Let's begin at Leu70, a greasy residue the target holds out on a loop, with Leu71 right beside it. A leucine there offers two things at once: an oily side chain to cover, and backbone polar groups that still want hydrogen-bonding partners. The target is a DUF1795 domain-containing protein from Aquirhabdus. Its loop leads to a helix carrying Ile85, Leu86, Lys88 and Gln89, and a strand surface with Ala52, Glu63, Ser65, Thr67 and Ile149 lies nearby.

The target sequence: MKTWKVAAGLLVAASLLSGCKSYEDQAVTISQISSPKASSDDWRSVSATKHAERFESPLGTIEFSQTPSLLKSIEQPKTAAAFSILRKQVERDFKASKCSLMSATDPDQLTINNHDFLHTTYRTRDVQNQRQRVEIYAAPINNMLVTIIVRIGDDADIYSYSDLQSFLAERVRAISKA

Against it we set a 75-residue minibinder made of helices. Everything I describe, poses and binding verdicts alike, comes from computed models of the complex and how favorable their interfaces look; nothing here is measured.

The starting binder: MNRKIFSLLVNIHLLLNGDKSAKERLRRIIEKYREENKDSKDADKFDAIYDFFEKVMDMDAEEAEKLFEEFLDEI

The predicted pose of the binder on its target:
């Protein structure tokens, strides 16, 4: 009886950490039965390339990417148009993951460490009907289009979310100084 | 999301709405990514991007923009 309940609890925790992304991106180590919490120090790099880095915590995932202009005469892409392309790609990923899109905010501007990002928040439900929150951000930094994709459970407490915002600020500062 | 696909889409849009002098350079980059990914799960998407690029690069910008928005919904 108790062994069964513990095993079921571990499966639920894994499901709560899963986002509306491809299953290969759901490799989060299960450590708790209850909804996880995370401070800014709990976000750890799990993969990195020259132009992309993915972080994981018990809350979910954050992906940073940098898109250079491939055209020698244009050093920065236009942020608003690029953000529209990003939104369409992310929304297609919801369909591919069979996630239900419940709401999307209108794009707004959010300043992170002196950089003005376009920002949208999606609220979704995964195939297990668990609420997820997906936030996307885009800004031009150092002649690159920087994008951020945050995928977390929509039940994160306010302190975990505040620490997430601090983590984003520190990472944006690091990107801007590179 | 495939970051190379995203990068190509962003750069195609920049070319359609700006300096077309880099058309041949962008074509070569699309061909490079298409060859690199010919055996991947995304091979059909890179083929579609190449075909779309060849279709629209000599079009009027307003007409090309309409087709780009339709293409984004398909890919």
């Amino acid at each position: 009886m108790k062994t069964w309940k513990v095993a079921a609890g571990l499966l639920v925790a894994a499901s709560l950490l899963s986002g509306c992304k491809s299953y290969e991106d759901q490799a989060v180590t299960i450590s708790q039965i209850s909804s996880p919490k995370a401070s800014s120090d709990d976000w750890r790099s799990v993969s990195a390339t020259k132009h992309a880095e993915r972080f994981e915590s018990p809350l979910g995932t954050i992906e940073f990417s940098q898109t250079p202009s491939l055209l020698k005469s244009i050093e920065q892409p236009k942020t608003a148009a690029a953000f529209s392309i990003l939104r369409k790609q992310v929304e297609r990923d919801f369909k591919a993951s069979k996630c239900s899109l419940m709401s999307a905010t209108d794009p707004d501007q959010l300043t992170i460490n002196n950089h003005d990002f376009l920002h949208t928040t999606y609220r979704t439900r995964d195939v297990q009907n668990q609420r997820q929150r997906v936030e996307i951000y885009a800004a031009p930094i150092n002649n690159m289009l920087v994008t951020i994709i945050v995928r977390i459970g929509d039940d994160a407490d306010i302190y975990s979310y505040s620490d997430l915002q601090s983590f984003l600020a520190e990472r944006v500062r690091a990107i801007s100084k590179a | 999301m495939n970051r190379k696909i995203f990068s190509l889409l962003v750069n195609i849009h920049l070319l359609l709405n700006g300096d077309k002098s880099a058309k041949e350079r962008l074509r070569r980059i699309i061909e490079k990514y298409r060859e690199e990914n010919k055996d991947s799960k995304d091979a059909d998407k890179f083929d579609a991007i190449y075909d779309f690029f060849e279709k629209v690069m000599d079009m009027d910008a307003e007409e090309a923009e309409k087709l780009f928005e339709e293409f984004l919904d398909e890919i």

In this starting model, binder helix 1 supplies Phe6, Leu9, Asn11 and Leu14, while helix 4 supplies Phe68, Leu72 and Asp73. Binder Asn11 and Arg25 both reach the backbone of target Leu70 with their side chains. This is our first working design, and each variant changes one residue of whichever design is working at the time.

We start on helix 4 with p.Leu72Lys. p.Leu72Lys vs. the working design, predicted binding: large advantage to the working design. Binder Leu72 covers target Ile85 and the side chain of Lys88, and its backbone hydrogen-bonds to Arg92. With lysine, the model no longer settles on a trustworthy pose. A likely reason is that the edit trades an oily contact for a positive charge beside another positive charge, Lys88. Leu72 stays.

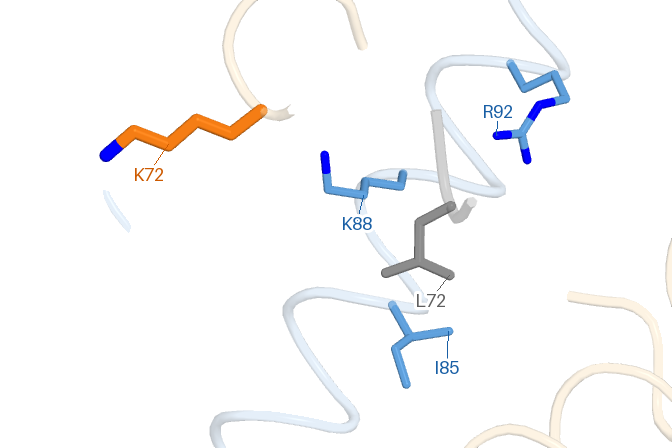
The p.Leu72Lys edit, old side chain in gray and new one in orange, with target residues Ile85, Lys88 and Arg92 in blue. Throughout, dashed lines are the polar contacts of just the one model drawn; the description keeps to bonds found in a majority of the models.

One turn back on the same helix is p.Glu69Arg. If p.Glu69Arg is applied to the binder, predicted binding will go down sharply. Glu69 only grazes target Lys88 in the working design, and the arginine variant has no reliable docked arrangement. The edit turns an attractive charge into a repulsive one near Lys88, which probably contributes, though so light a contact hardly accounts for the whole drop. Glu69 stays.

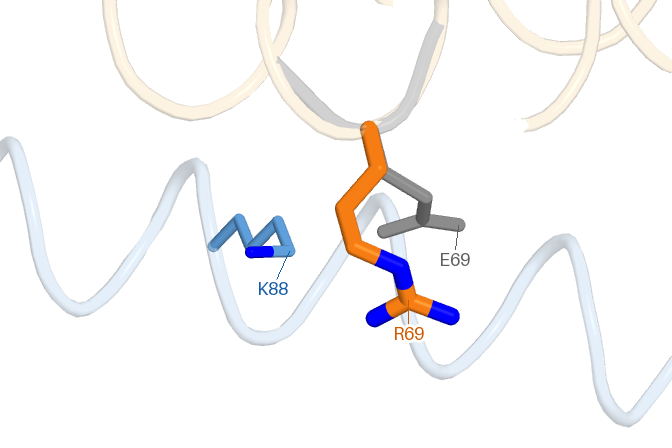
The p.Glu69Arg edit, shown with target residue Lys88.

Now helix 1, and p.Leu14Glu. The p.Leu14Glu variant will presumably show better predicted binding than the working design. Leu14 lies against target Leu71 and Pro77. Glutamate keeps Leu71, gives up Pro77, and gains a hydrogen bond to Ser69; binder Val10 also lets go of Pro77. The polar side chain perhaps suits this loop because it can pair with Ser69 there. The variant becomes the working design.

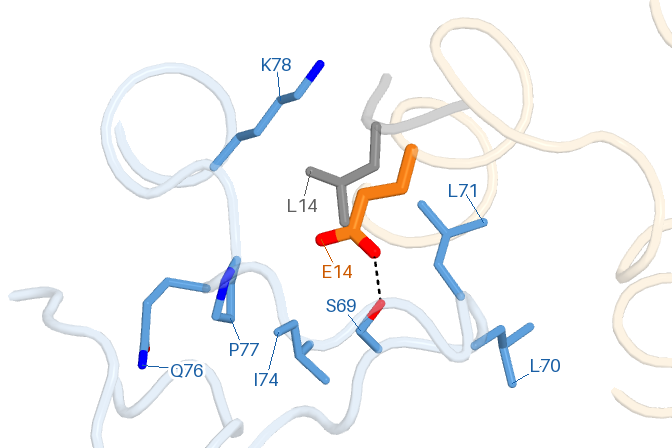
The p.Leu14Glu edit, shown with target residues Ser69, Leu70, Leu71, Ile74, Gln76, Pro77 and Lys78.

Near the start of helix 1 is p.Arg3Phe. Applied to this binder, p.Arg3Phe is predicted to be beneficial for binding the target. Arg3 rests on target Ala52 and Ser65. Phenylalanine keeps both and adds Glu63 and Ile149. Binder Met1 shifts too, picking up Ile149 while its backbone hydrogen bond to Asp93 disappears. The plausible gain is an aromatic, oily side chain meeting Ile149. We carry Phe3 forward.

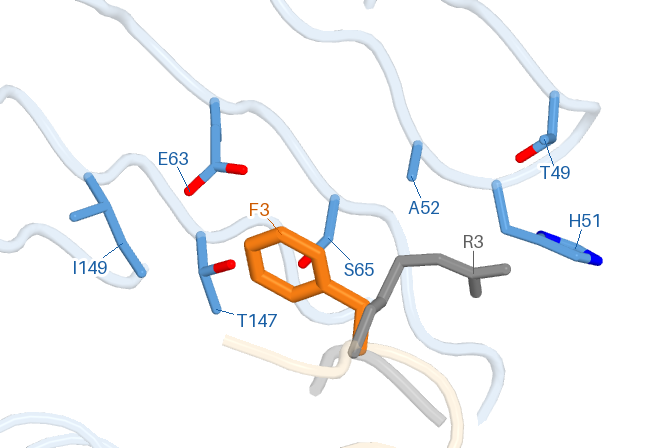
The p.Arg3Phe edit, shown with target residues Thr49, His51, Ala52, Glu63, Ser65, Thr147 and Ile149.

At the very first residue, we try p.Met1Phe. Computed p.Met1Phe vs. the working design; the outcome is strongly negative for predicted binding. Met1 touches target Leu86, Gln89 and Ile149. With phenylalanine the model commits to no dependable pose, so there are no new contacts to read. Both side chains are hydrophobic, so loss of oiliness can't be the explanation; the bulkier ring may simply fit less well. Met1 stays.

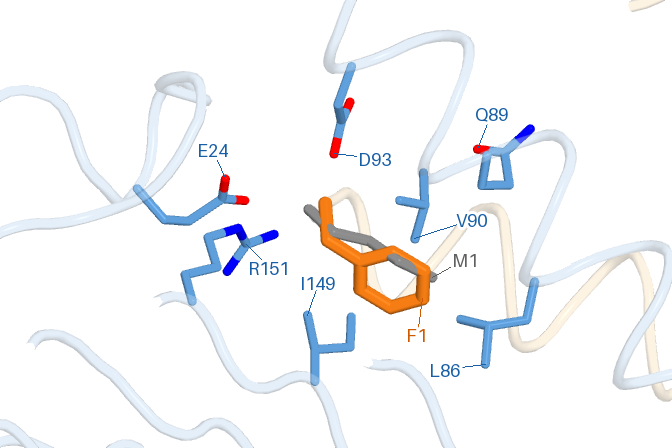
The p.Met1Phe edit, shown with target residues Glu24, Leu86, Gln89, Val90, Asp93, Ile149 and Arg151.

Further along helix 1 comes p.Leu9Gly. Introduced into the binder, p.Leu9Gly gives a predicted affinity that is severely compromised. Leu9 covers target Ile85 and Gln89; glycine keeps only a faint touch on Ile85. The simplest inference is that removing the side chain removes the hydrophobic cover. Leu9 stays.

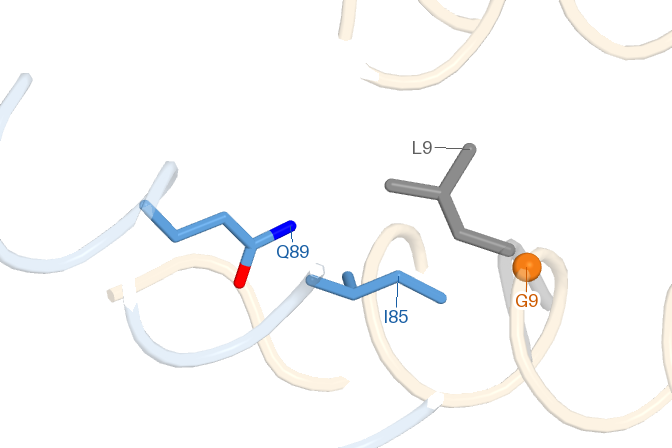
The p.Leu9Gly edit, shown with target residues Ile85 and Gln89.

Two positions back, p.Ser7Leu. p.Ser7Leu vs. the working design, predicted binding: advantage to the working design. Ser7 has only a marginal contact with target Thr67. Leucine fills out that contact and reaches Leu70 as well, yet binder Glu14 moves from Leu71 to Ile74. That displacement may cost more than the added oily surface returns. Ser7 stays.

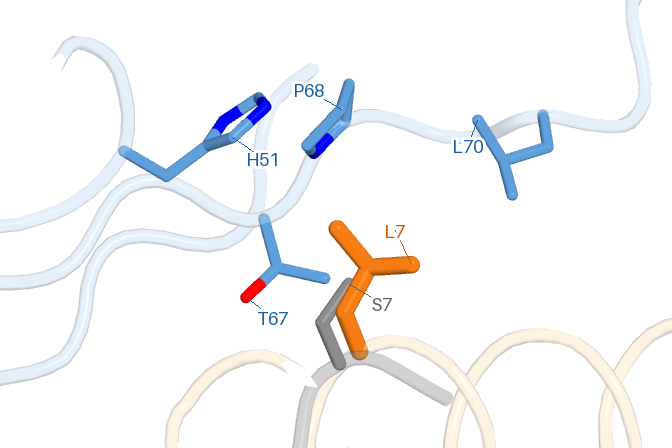
The p.Ser7Leu edit, shown with target residues His51, Thr67, Pro68 and Leu70.

Back at the first residue, p.Met1Leu. If p.Met1Leu is applied to the binder, predicted binding will go down by a wide margin. Met1 still sits on target Leu86, Gln89 and Ile149, and the leucine variant, like the phenylalanine one, yields no pose worth trusting. Leucine is oily and no larger than methionine, so neither hydrophobicity nor bulk explains both results. The contacts leave the cause open, and Met1 stays.

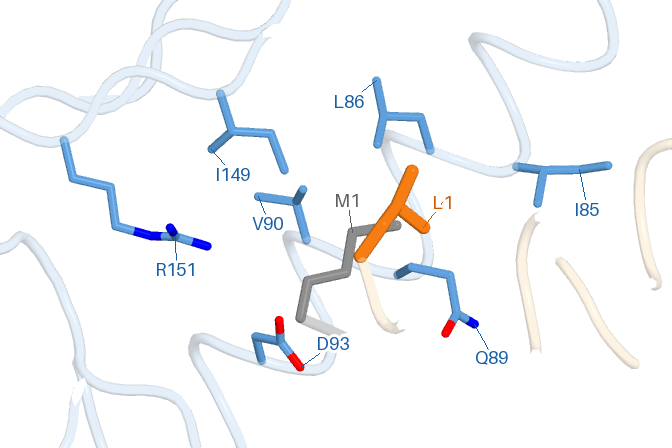
The p.Met1Leu edit, shown with target residues Ile85, Leu86, Gln89, Val90, Asp93, Ile149 and Arg151.

In the loop between binder helices 1 and 2 we have p.Ala22Pro. The p.Ala22Pro variant will presumably show predicted binding on par with the working design. Ala22 touches target Leu70; proline keeps that and adds Leu71. Both are small, nonpolar residues, which fits a flat result. With no predicted gain, Ala22 stays.

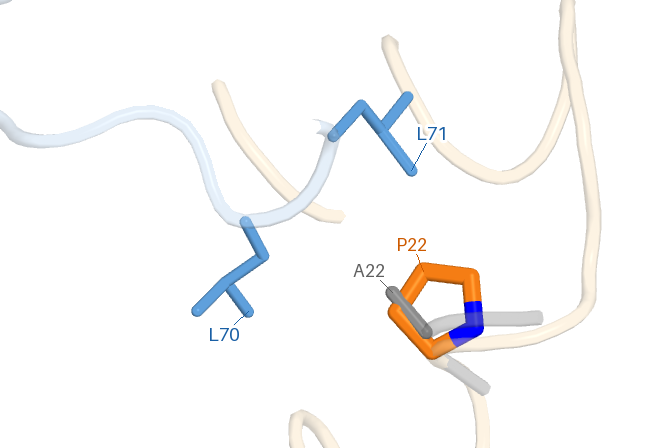
The p.Ala22Pro edit, shown with target residues Leu70 and Leu71.

Position 3 again, with p.Phe3Glu. Applied to this binder, p.Phe3Glu is predicted to be detrimental to binding the target. Phe3 covers Ala52, Glu63, Ser65 and Ile149 on the target, and glutamate holds on to Ala52 alone. Binder Glu14 also loses its hydrogen bond to Ser69 and its contact with Leu71, touching Ile74 instead. A negative charge is a poor substitute for an aromatic ring beside Ile149, and Glu63 is negative too. Phe3 stays.

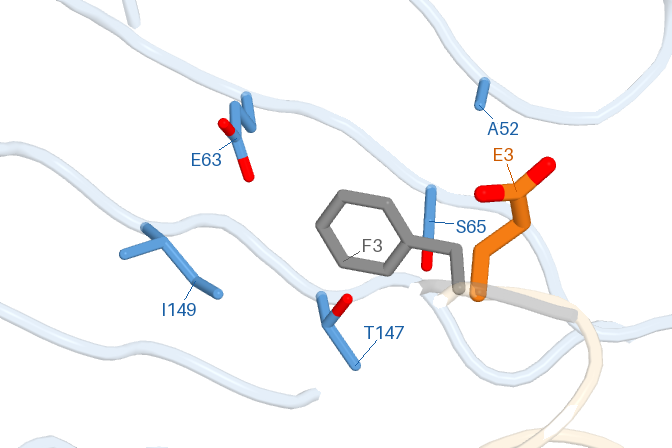
The p.Phe3Glu edit, shown with target residues Ala52, Glu63, Ser65, Thr147 and Ile149.

Now helix 2, with p.Tyr33Asp. Computed p.Tyr33Asp vs. the working design; the outcome is strongly negative for predicted binding. Tyr33 has no lasting contact with the target, and the aspartate variant has no confident placement. Target contacts therefore can't explain the loss. Perhaps the tyrosine matters to the binder's own fold, but that is a guess. Tyr33 stays.

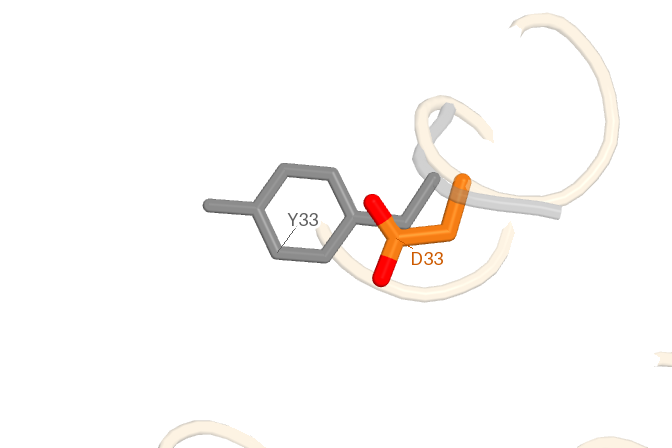
The p.Tyr33Asp edit, with no target residue close enough to be drawn.

On helix 1 once more, p.Leu15Arg. Introduced into the binder, p.Leu15Arg gives a predicted affinity that is severely compromised. Leu15 brushes target Leu71, and with arginine the docked position becomes unreliable. Putting a charge where an oily side chain sat is a reasonable suspect, but so slight a contact explains little of the size of the drop. Leu15 stays.

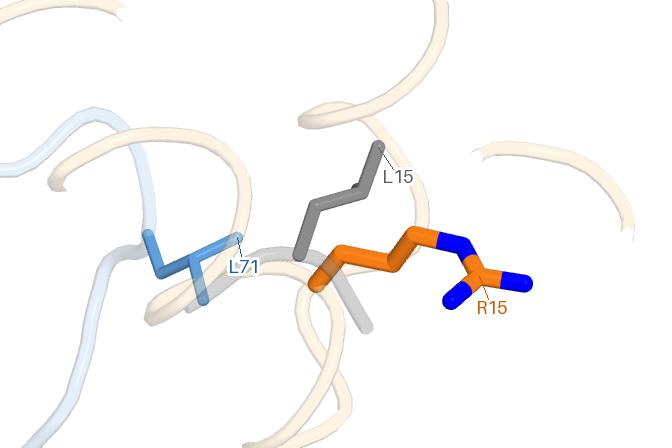
The p.Leu15Arg edit, shown with target residue Leu71.

Two residues earlier is p.His13Met. p.His13Met vs. the working design, predicted binding: advantage to the working design. His13 rests on target Ile85. Methionine keeps Ile85 and adds Ala81 and Ala82, while binder Met1 regains its backbone hydrogen bond to Asp93. On paper that is more contact, so the contact list doesn't explain the loss. His13 stays.

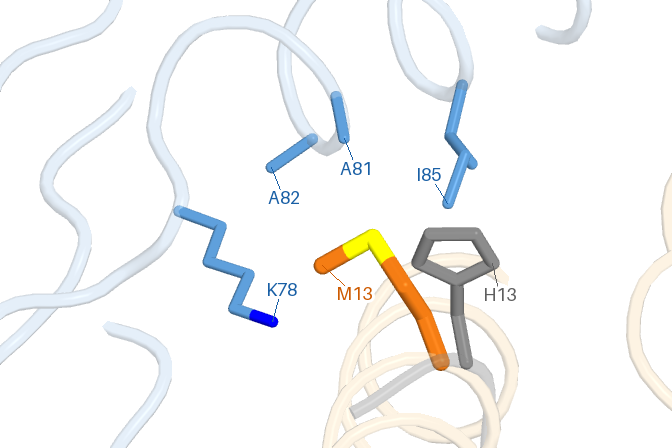
The p.His13Met edit, shown with target residues Lys78, Ala81, Ala82 and Ile85.

We return to the loop where we began, with p.Asn11Tyr. If p.Asn11Tyr is applied to the binder, predicted binding will go up. Asn11 hydrogen-bonds to the backbone of target Pro68 and Leu70 and touches Leu70. Tyrosine gives up the bond to Leu70, keeps the one to Pro68, and covers both Thr67 and Leu70. Binder Arg25 and Leu15 now rest on Leu70 as well, though Ile29 leaves it. Tyrosine probably helps by pairing an aromatic surface with a polar hydroxyl. Tyr11 joins the working design.

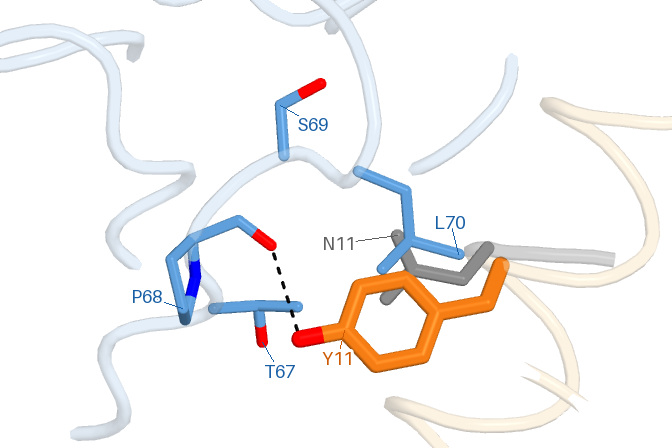
The p.Asn11Tyr edit, shown with target residues Thr67, Pro68, Ser69 and Leu70.

Position 7 gets a second edit, p.Ser7Arg. The p.Ser7Arg variant will presumably show predicted binding on par with the working design. Where Ser7 scarcely meets target Thr67, arginine lies against both Thr67 and His51. The extra contact brings no predicted benefit, perhaps because a long, charged side chain gains little at a surface with no opposite charge among its contacts. Ser7 stays.

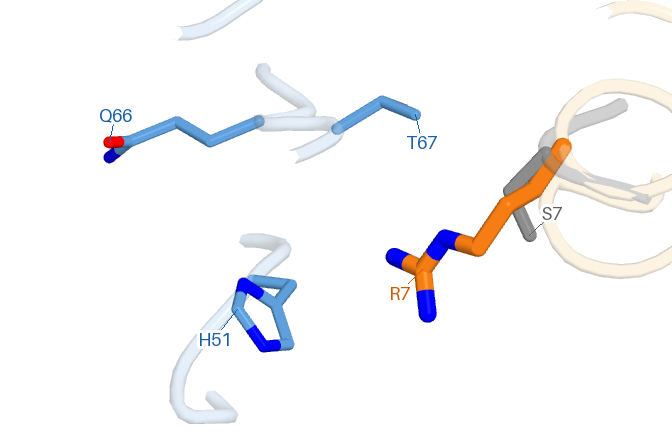
The p.Ser7Arg edit, shown with target residues His51, Gln66 and Thr67.

With Tyr11 in place, p.Met1Phe comes round again. Applied to this binder, p.Met1Phe is predicted to be strongly detrimental to binding the target. This time there are contacts to read: phenylalanine keeps target Leu86 and Ile149 but drops Gln89 and Val90, and its backbone hydrogen-bonds to Ser18. The lost helix contacts may account for part of the drop. Met1 stays.

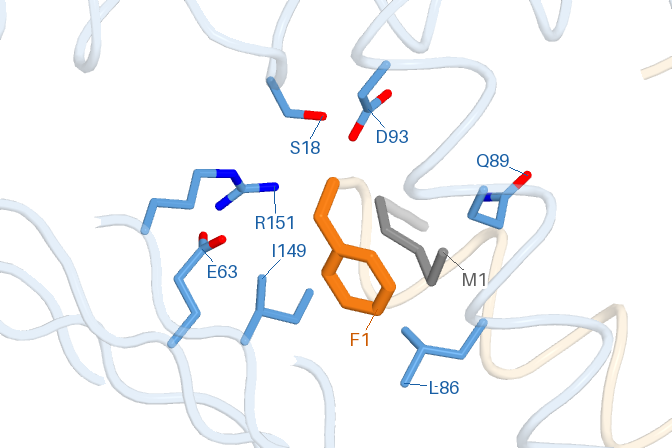
The p.Met1Phe edit on the newer working design, shown with target residues Ser18, Glu63, Leu86, Gln89, Asp93, Ile149 and Arg151.

Next, p.Tyr11Ile. Computed p.Tyr11Ile vs. the working design; the outcome is negative for predicted binding. Isoleucine still covers target Thr67 and Leu70 but loses the hydrogen bond to the backbone of Pro68. Since the oily contacts survive, the missing polar group is a fair suspect, along with the lost aromatic ring. Tyr11 stays.

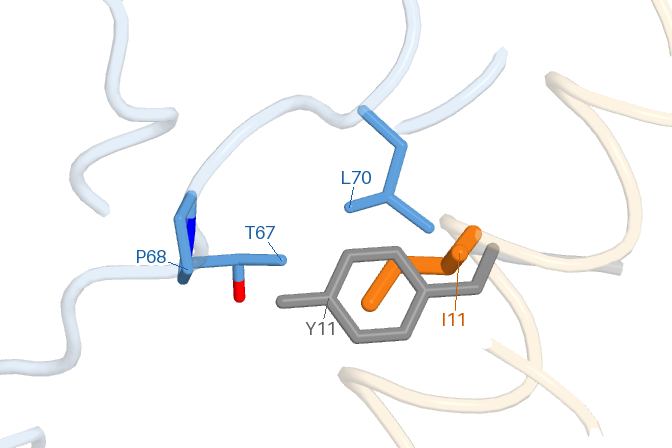
The p.Tyr11Ile edit, shown with target residues Thr67, Pro68 and Leu70.

And at the far end of helix 1, p.Asn17Asp. Introduced into the binder, p.Asn17Asp gives a predicted affinity that is conserved. Asn17 has no steady partner on the target, whereas aspartate forms a salt bridge with Lys78. The opposite charges match, yet the prediction stays flat; a single added salt bridge may simply contribute little here. Asn17 stays.

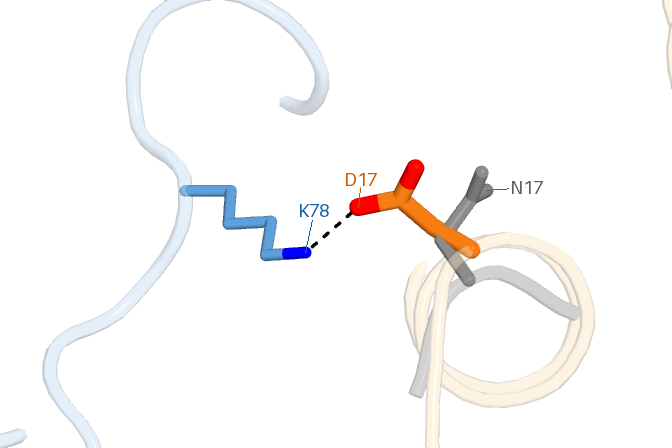
The p.Asn17Asp edit, shown with target residue Lys78.

That was the last variant. The best design overall is the one carrying p.Arg3Phe/p.Asn11Tyr/p.Leu14Glu, and its predicted binding is far better than the starting binder's.

The final binder: MNFKIFSLLVYIHELLNGDKSAKERLRRIIEKYREENKDSKDADKFDAIYDFFEKVMDMDAEEAEKLFEEFLDEI

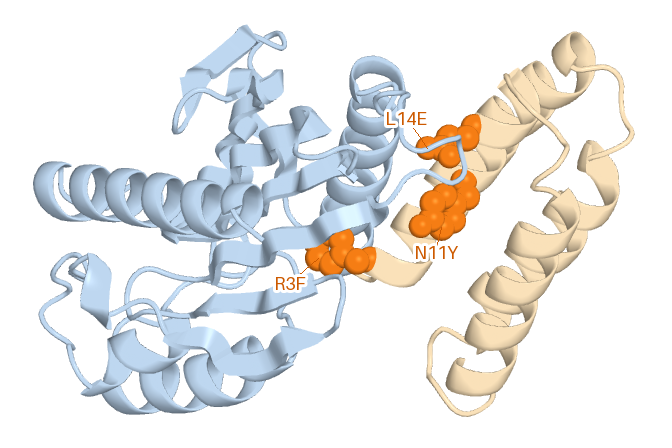
The whole final complex, target in pale blue and binder in pale orange, with the side chains that differ from the start as orange spheres.

So what does this target want, as far as the predictions can say? At its Leu70 loop, they favor side chains that cover oily surface and also satisfy polar groups: Tyr11 beats both asparagine and isoleucine, and Glu14 beats leucine. Beside Ile149, they favor an aromatic at position 3, ahead of arginine or glutamate. Against Ile85, they favor keeping Leu9 and Leu72, since glycine at one and lysine at the other cost a great deal. Near Lys88, they favor keeping the binder's negative charge at Glu69 and avoiding added positive ones. They also favor holding Met1, His13, Leu15 and Tyr33, even though the contacts only partly explain why, or don't explain it at all. Phe6, Arg25, Phe68 and Asp73 also make contacts in the final model, but they were never varied, so their importance is untested. Finally, don't chase contacts for their own sake: at Ser7, His13 and Asn17, edits that touched more of the target brought no predicted gain, and some brought a predicted loss.